Engineer: The target is a PemK-like, MazF-like toxin of a type II toxin-antitoxin system from Eubacteriales.

Target sequence: MSVAVKGRRQIIVGDQKYIWYVALDDDSPYHFLNIVSDDKCLILSCPLKTETEYVISKGRVFQTKATNGVWNRYLLPFKTPDVITPAFVERLIVWATQITDAVPIYDIGLPV

Starting nanobody: EVQLVESGGGLVQAGGSLRLSCVASGIDISIRTMAWYRQPPGNERDWVATIFAIYPEYADSVKGRFTVSRDNAKNTLYLQMNSLEPEDTATYYCWDHRNQIWGQGTLVTVSS

Analyst: Every structure and binding outcome here is computed, and none is measured.

Engineer: Numbering sequentially, take I31W/R32L/Y55W/R98F. I31 makes a backbone hydrogen bond with target T100, R32 grazes that loop, Y55 hydrogen-bonds to target E90, and R98 rests on target D101. Is this variant an improvement?

Analyst: No, a predicted regression. Both bonds go, though W55 still touches target R91 and V94 and F98 keeps the D101 contact. The lost bonds may matter, but no single mutation can be blamed.

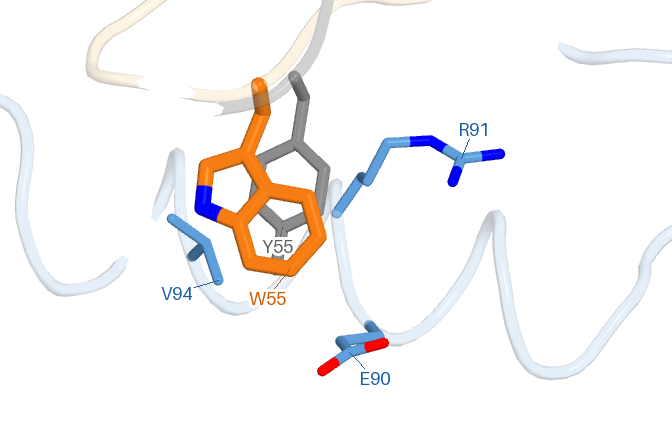
Y55W beside target E90, R91 and V94, with the old side chain gray, the new one orange and target residues blue. Throughout, dashed lines are the polar contacts of just the one model drawn; the description keeps to bonds found in a majority of the models.

Engineer: I54, in CDR2, has no stable target contact. Does I54N impair binding?

Analyst: No, it improves predicted binding and becomes the current lead. N54 makes no stable contact either, but binder F52 gains target V94 and binder E57 forms a salt bridge with target R91. The effect may be indirect, through the loop's shape.

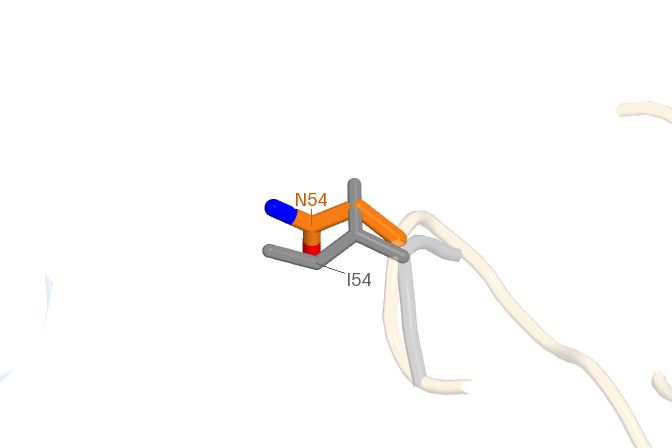
I54N, with no target residue close enough to draw.

Engineer: In this lead, CDR1's R32 hydrogen-bonds to the backbone of target T100. Does R32K make the binder stick better?

Analyst: No, modelled binding is far worse. Lysine only brushes target D101. It keeps the charge, but apparently cannot replace the bond made by the longer arginine.

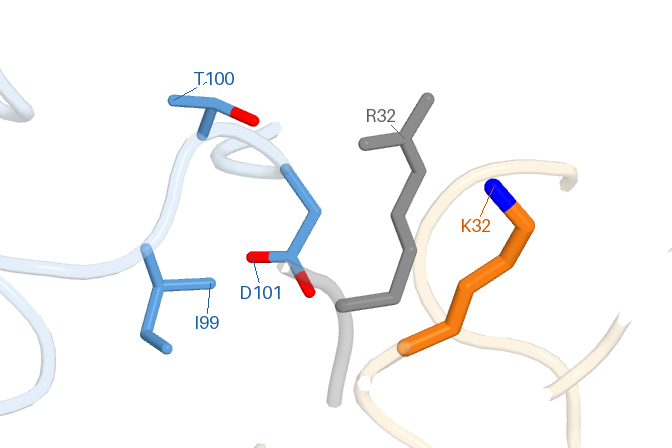
R32K near target I99, T100 and D101.

Engineer: CDR2's A53 lightly touches target V94, Q98 and I99. Is A53G a gain-of-affinity mutation?

Analyst: No, expected affinity falls. Glycine grazes only I99, and such faint contacts do little to explain the loss.

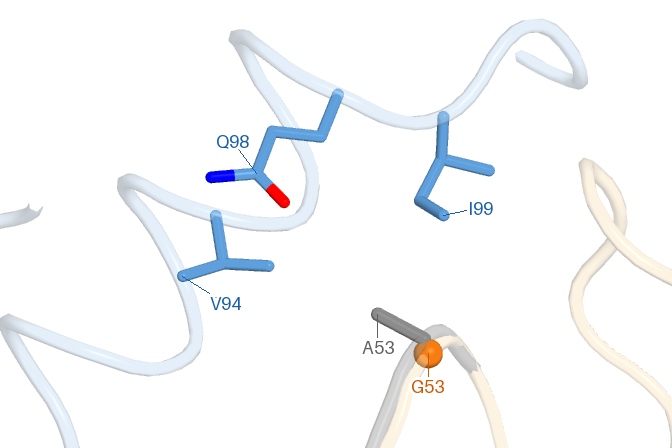
A53G near target V94, Q98 and I99.

Engineer: CDR2's F52 sits against target F78, R91, V94, W95 and I99. Does F52D represent an improvement?

Analyst: No, a large predicted regression, with no reliable placement of the binder. A small charged group probably cannot replace an aromatic ring on this mostly hydrophobic patch.

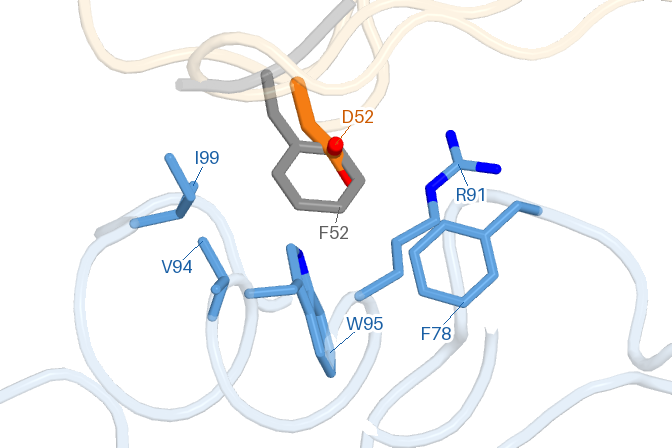
F52D with target F78, R91, V94, W95 and I99.

Engineer: CDR3's Q100 skims target L75 and V103. Does Q100I impair binding?

Analyst: Yes, predicted binding suffers. Isoleucine holds no lasting contact, perhaps because it is too short to reach those hydrophobic neighbours.

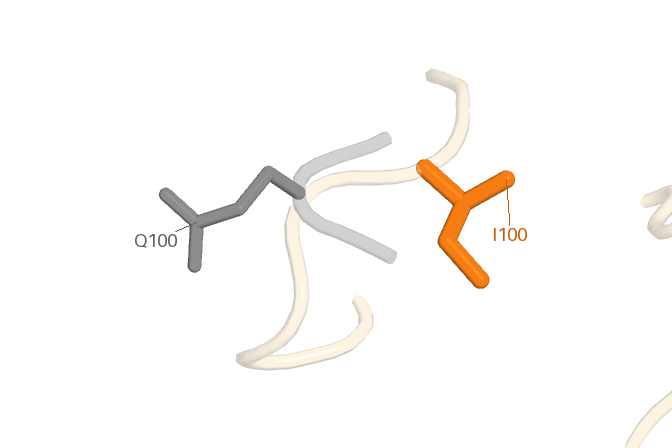
Q100I, with the old binder laid onto the new pose and no target residue close enough to draw.

Engineer: Back at A53, with its light touch on target V94, Q98 and I99, does A53S help the binder stick?

Analyst: No, computed binding is worse. Serine grazes only I99, and binder R32 loses its bond to target T100, which may account for the drop.

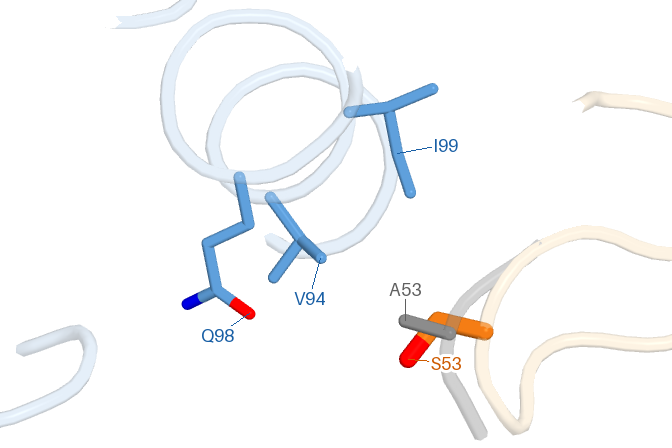
A53S near target V94, Q98 and I99.

Engineer: CDR2's E57 has that salt bridge with target R91. Does E57M gain affinity?

Analyst: Yes, predicted affinity improves, and M57 joins the current lead. It lies against target F78, F88 and R91. Binder W47 gains target F78 and K79, and binder T50 bonds to the backbone of target P77. Meanwhile, binder I31 and R32 lose their bonds to target T100, and binder Y55 its bond to target E90. Flexible, nonpolar methionine plausibly suits the two aromatic rings enough to outweigh that.

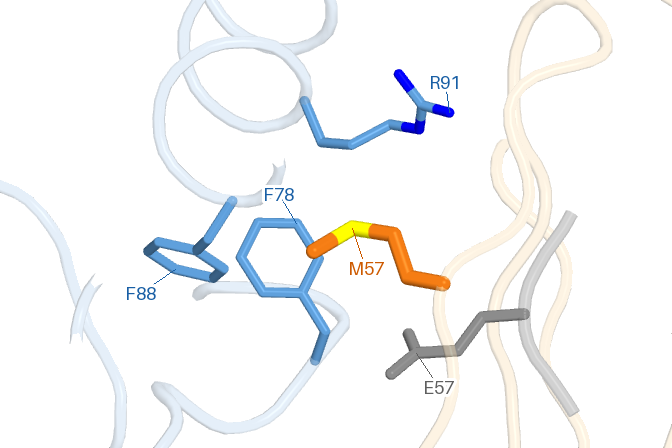
E57M with target F78, F88 and R91.

Engineer: Consider A35K/F52I/Y55S/M57Q. A35 grazes target P77, F52 covers the hydrophobic patch, Y55 touches target R91 and V94, and M57 meets target F78, F88 and R91. Is that an improvement?

Analyst: No, a large modelled regression. K35 bonds to the backbone of P77, but I52 loses V94, S55 has no stable contact, and Q57 keeps only R91. The new contacts of binder W47 and T50 also vanish. Thinner hydrophobic coverage is a likely shared cause.

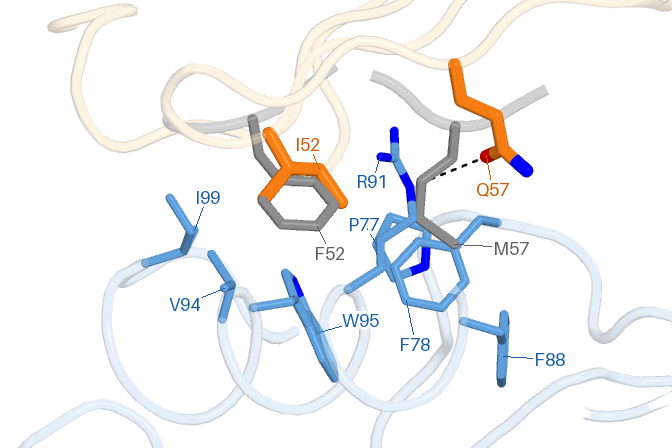
F52I and M57Q with target P77, F78, F88, R91, V94, W95 and I99.

Engineer: R32 now only brushes target D101. Does R32K impair binding in this lead?

Analyst: No, predicted binding is about the same, and R32 stays. Lysine brushes D101 too, while binder H97 loses a bond to the backbone of target L75. With arginine's bond to target T100 already gone, there is presumably less to lose.

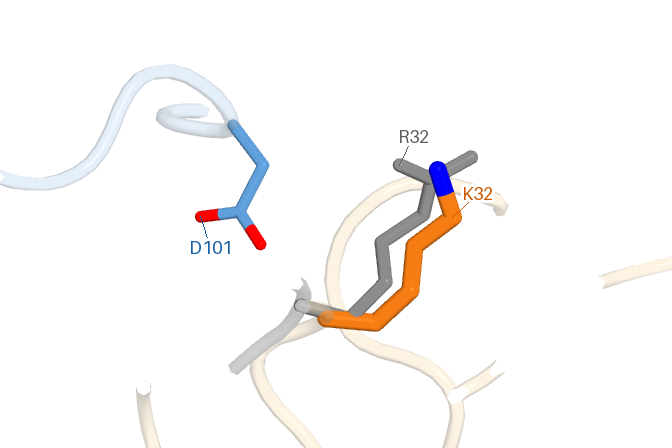
R32K near target D101.

Engineer: Next is D28I/T33S/A53G/P56E. D28 has no stable contact, CDR1's T33 touches target P77 and bonds to target D101, A53 grazes target I99, and P56's backbone bonds to target R91. Does the binder stick better?

Analyst: Yes, computed binding improves, and all four enter the current lead. S33 keeps threonine's contacts and adds a hydrogen bond to target W95, while the other three change no contacts. Binder Y55 regains target E90, and binder H97 reaches target L76. Credit cannot be divided, and A53G alone was unfavourable earlier.

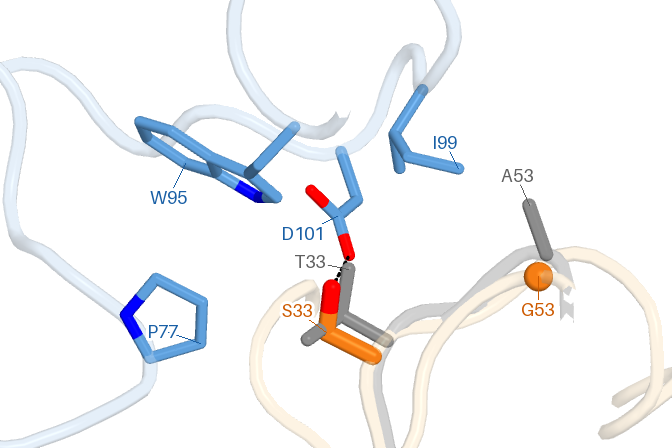
T33S and A53G with target P77, W95, I99 and D101.

Engineer: CDR3's R98 leans on target D101. Is R98K a gain in affinity?

Analyst: No, expected affinity is essentially unchanged, so R98 stays. Lysine keeps the contact, suggesting either long, positive side chain suits this aspartate.

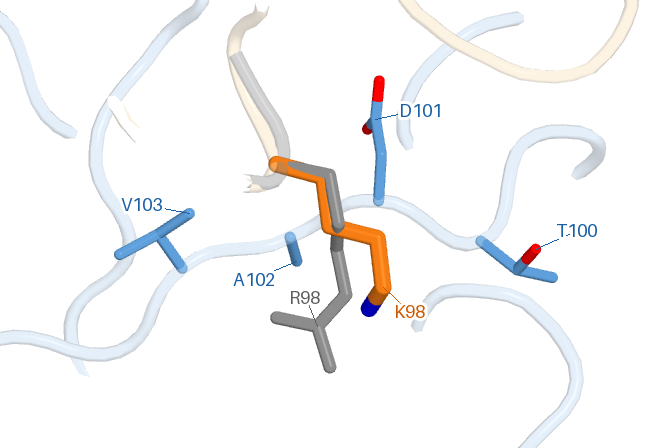
R98K near target T100, D101, A102 and V103.

Engineer: S33 touches target P77 and hydrogen-bonds to target W95 and D101. Is S33A an improvement?

Analyst: No, it is predicted to be neither better nor worse, and S33 stays. Alanine keeps P77 and the backbone bond to D101 but loses the side-chain bonds. Small size seems to matter more than the hydroxyl.

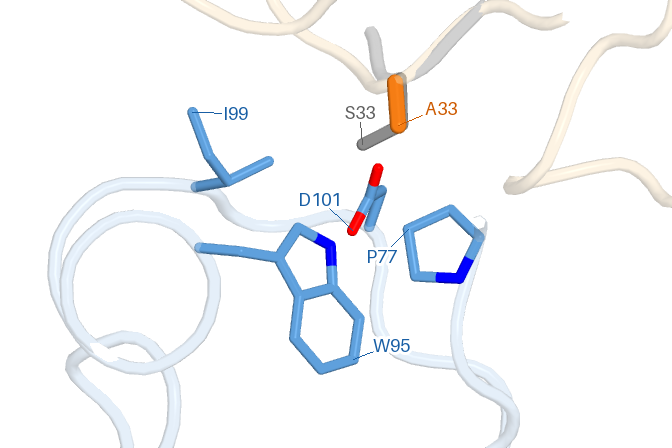
S33A with target P77, W95, I99 and D101.

Engineer: At that same serine, among target P77, W95 and D101, does S33R impair binding?

Analyst: Yes, severely, in the prediction, and the binder finds no dependable position. Arginine is probably too bulky here, even with an acidic neighbour.

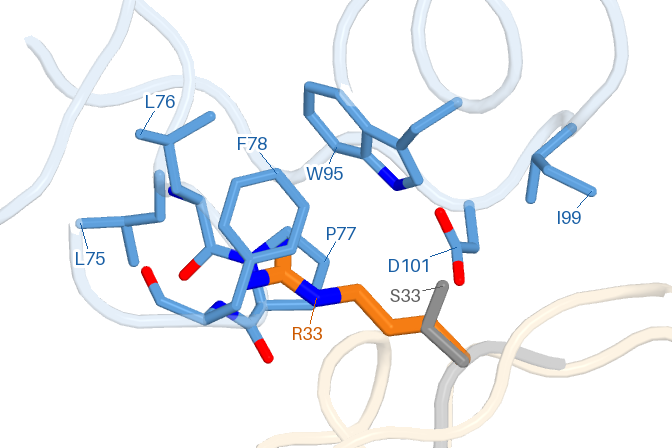
S33R laid onto the earlier design's pose, among target L75, L76, P77, F78, W95, I99 and D101.

Engineer: Take F52N/Y55W/E56Y/R98H. F52 covers the hydrophobic patch, Y55 bonds to target E90, E56's backbone bonds to target R91, and R98 touches target D101. Does this stick better?

Analyst: No, modelled binding is far worse, and the arrangement is too uncertain to assign contacts. F52N is a suspect, given F52D, but it is not isolated.

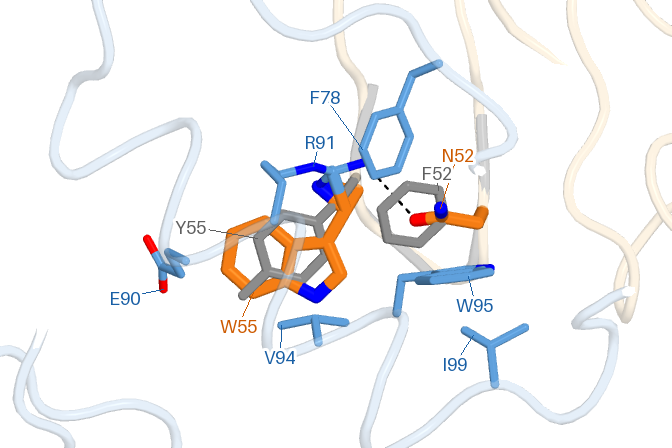
F52N and Y55W with target F78, E90, R91, V94, W95 and I99.

Engineer: S33 bonds to target D101 through both backbone and side chain. Does S33P raise affinity?

Analyst: No, predicted affinity drops sharply. Proline touches target P77, I99 and D101 but makes no hydrogen bonds, and binder Y55 and H97 lose contacts too. Its missing backbone NH is a likely cause, since alanine keeps the backbone bond and is tolerated.

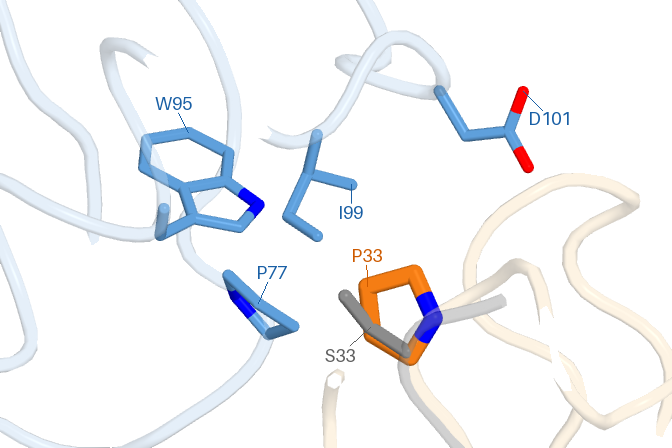
S33P with target P77, W95, I99 and D101.

Engineer: What about S33G/F52Y/Y55S/R98K? S33 and R98 contact target D101, F52 covers the hydrophobic patch, and Y55 meets target E90, R91 and V94. Is it an improvement?

Analyst: No, a large predicted regression, and the binder shifts. G33 keeps only its backbone bond, and K98 still touches D101. Y52 bonds to R91's backbone but loses V94, while S55 merely skims R91 and V94. R98K alone was neutral, so suspicion falls on the other three.

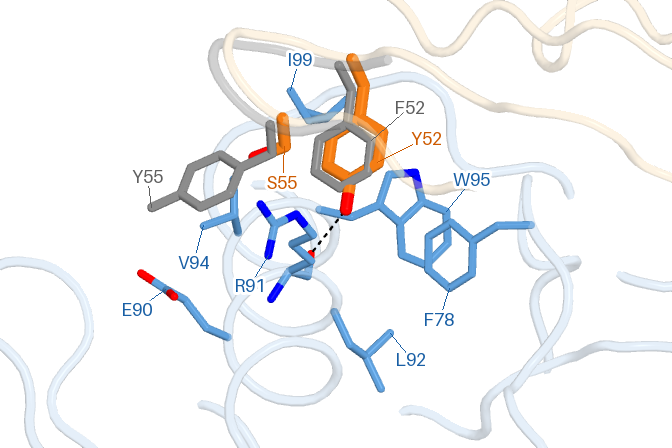
F52Y and Y55S with target F78, E90, R91, L92, V94, W95 and I99.

Engineer: Which design comes out best overall?

Analyst: The one carrying D28I/T33S/A53G/I54N/P56E/E57M. It is predicted to bind far better than the start, with a confidently modelled interface.

Its sequence: EVQLVESGGGLVQAGGSLRLSCVASGIIISIRSMAWYRQPPGNERDWVATIFGNYEMYADSVKGRFTVSRDNAKNTLYLQMNSLEPEDTATYYCWDHRNQIWGQGTLVTVSS

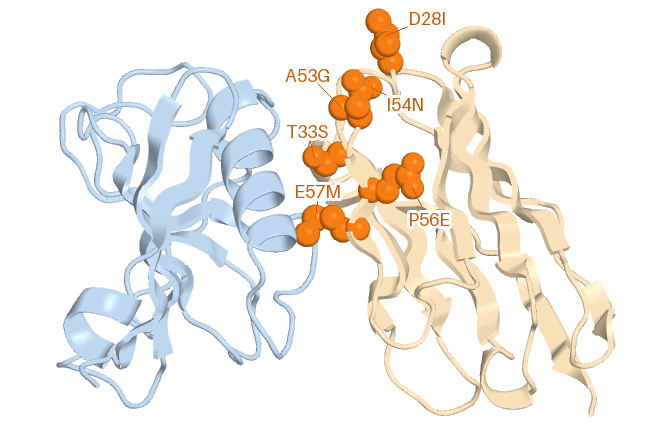
The final complex, with the target pale blue, the binder pale orange and side chains that differ from the start as orange spheres.

Engineer: What does this target want from a binder?

Analyst: The predictions favor hydrophobic coverage of target F78, F88, V94, W95 and I99, supplied by binder F52 and M57 with help from framework W47. Binder Y55 adds a ring against target R91 and V94 and a hydroxyl for target E90, though it was never changed alone.

At binder position 33, they favor a small residue, serine or alanine, whose backbone can bond to target D101. Arginine and lysine both serve at binder 98, and glutamine beats isoleucine at binder 100. Binder T50 and H97 bond to the target backbone at P77 and L75, but neither was varied.

The predictions argue against aspartate at binder 52 and arginine or proline at 33, and less directly against shrinking 52 and 55 together. Even a conservative swap needs checking in each new lead, as R32K shows.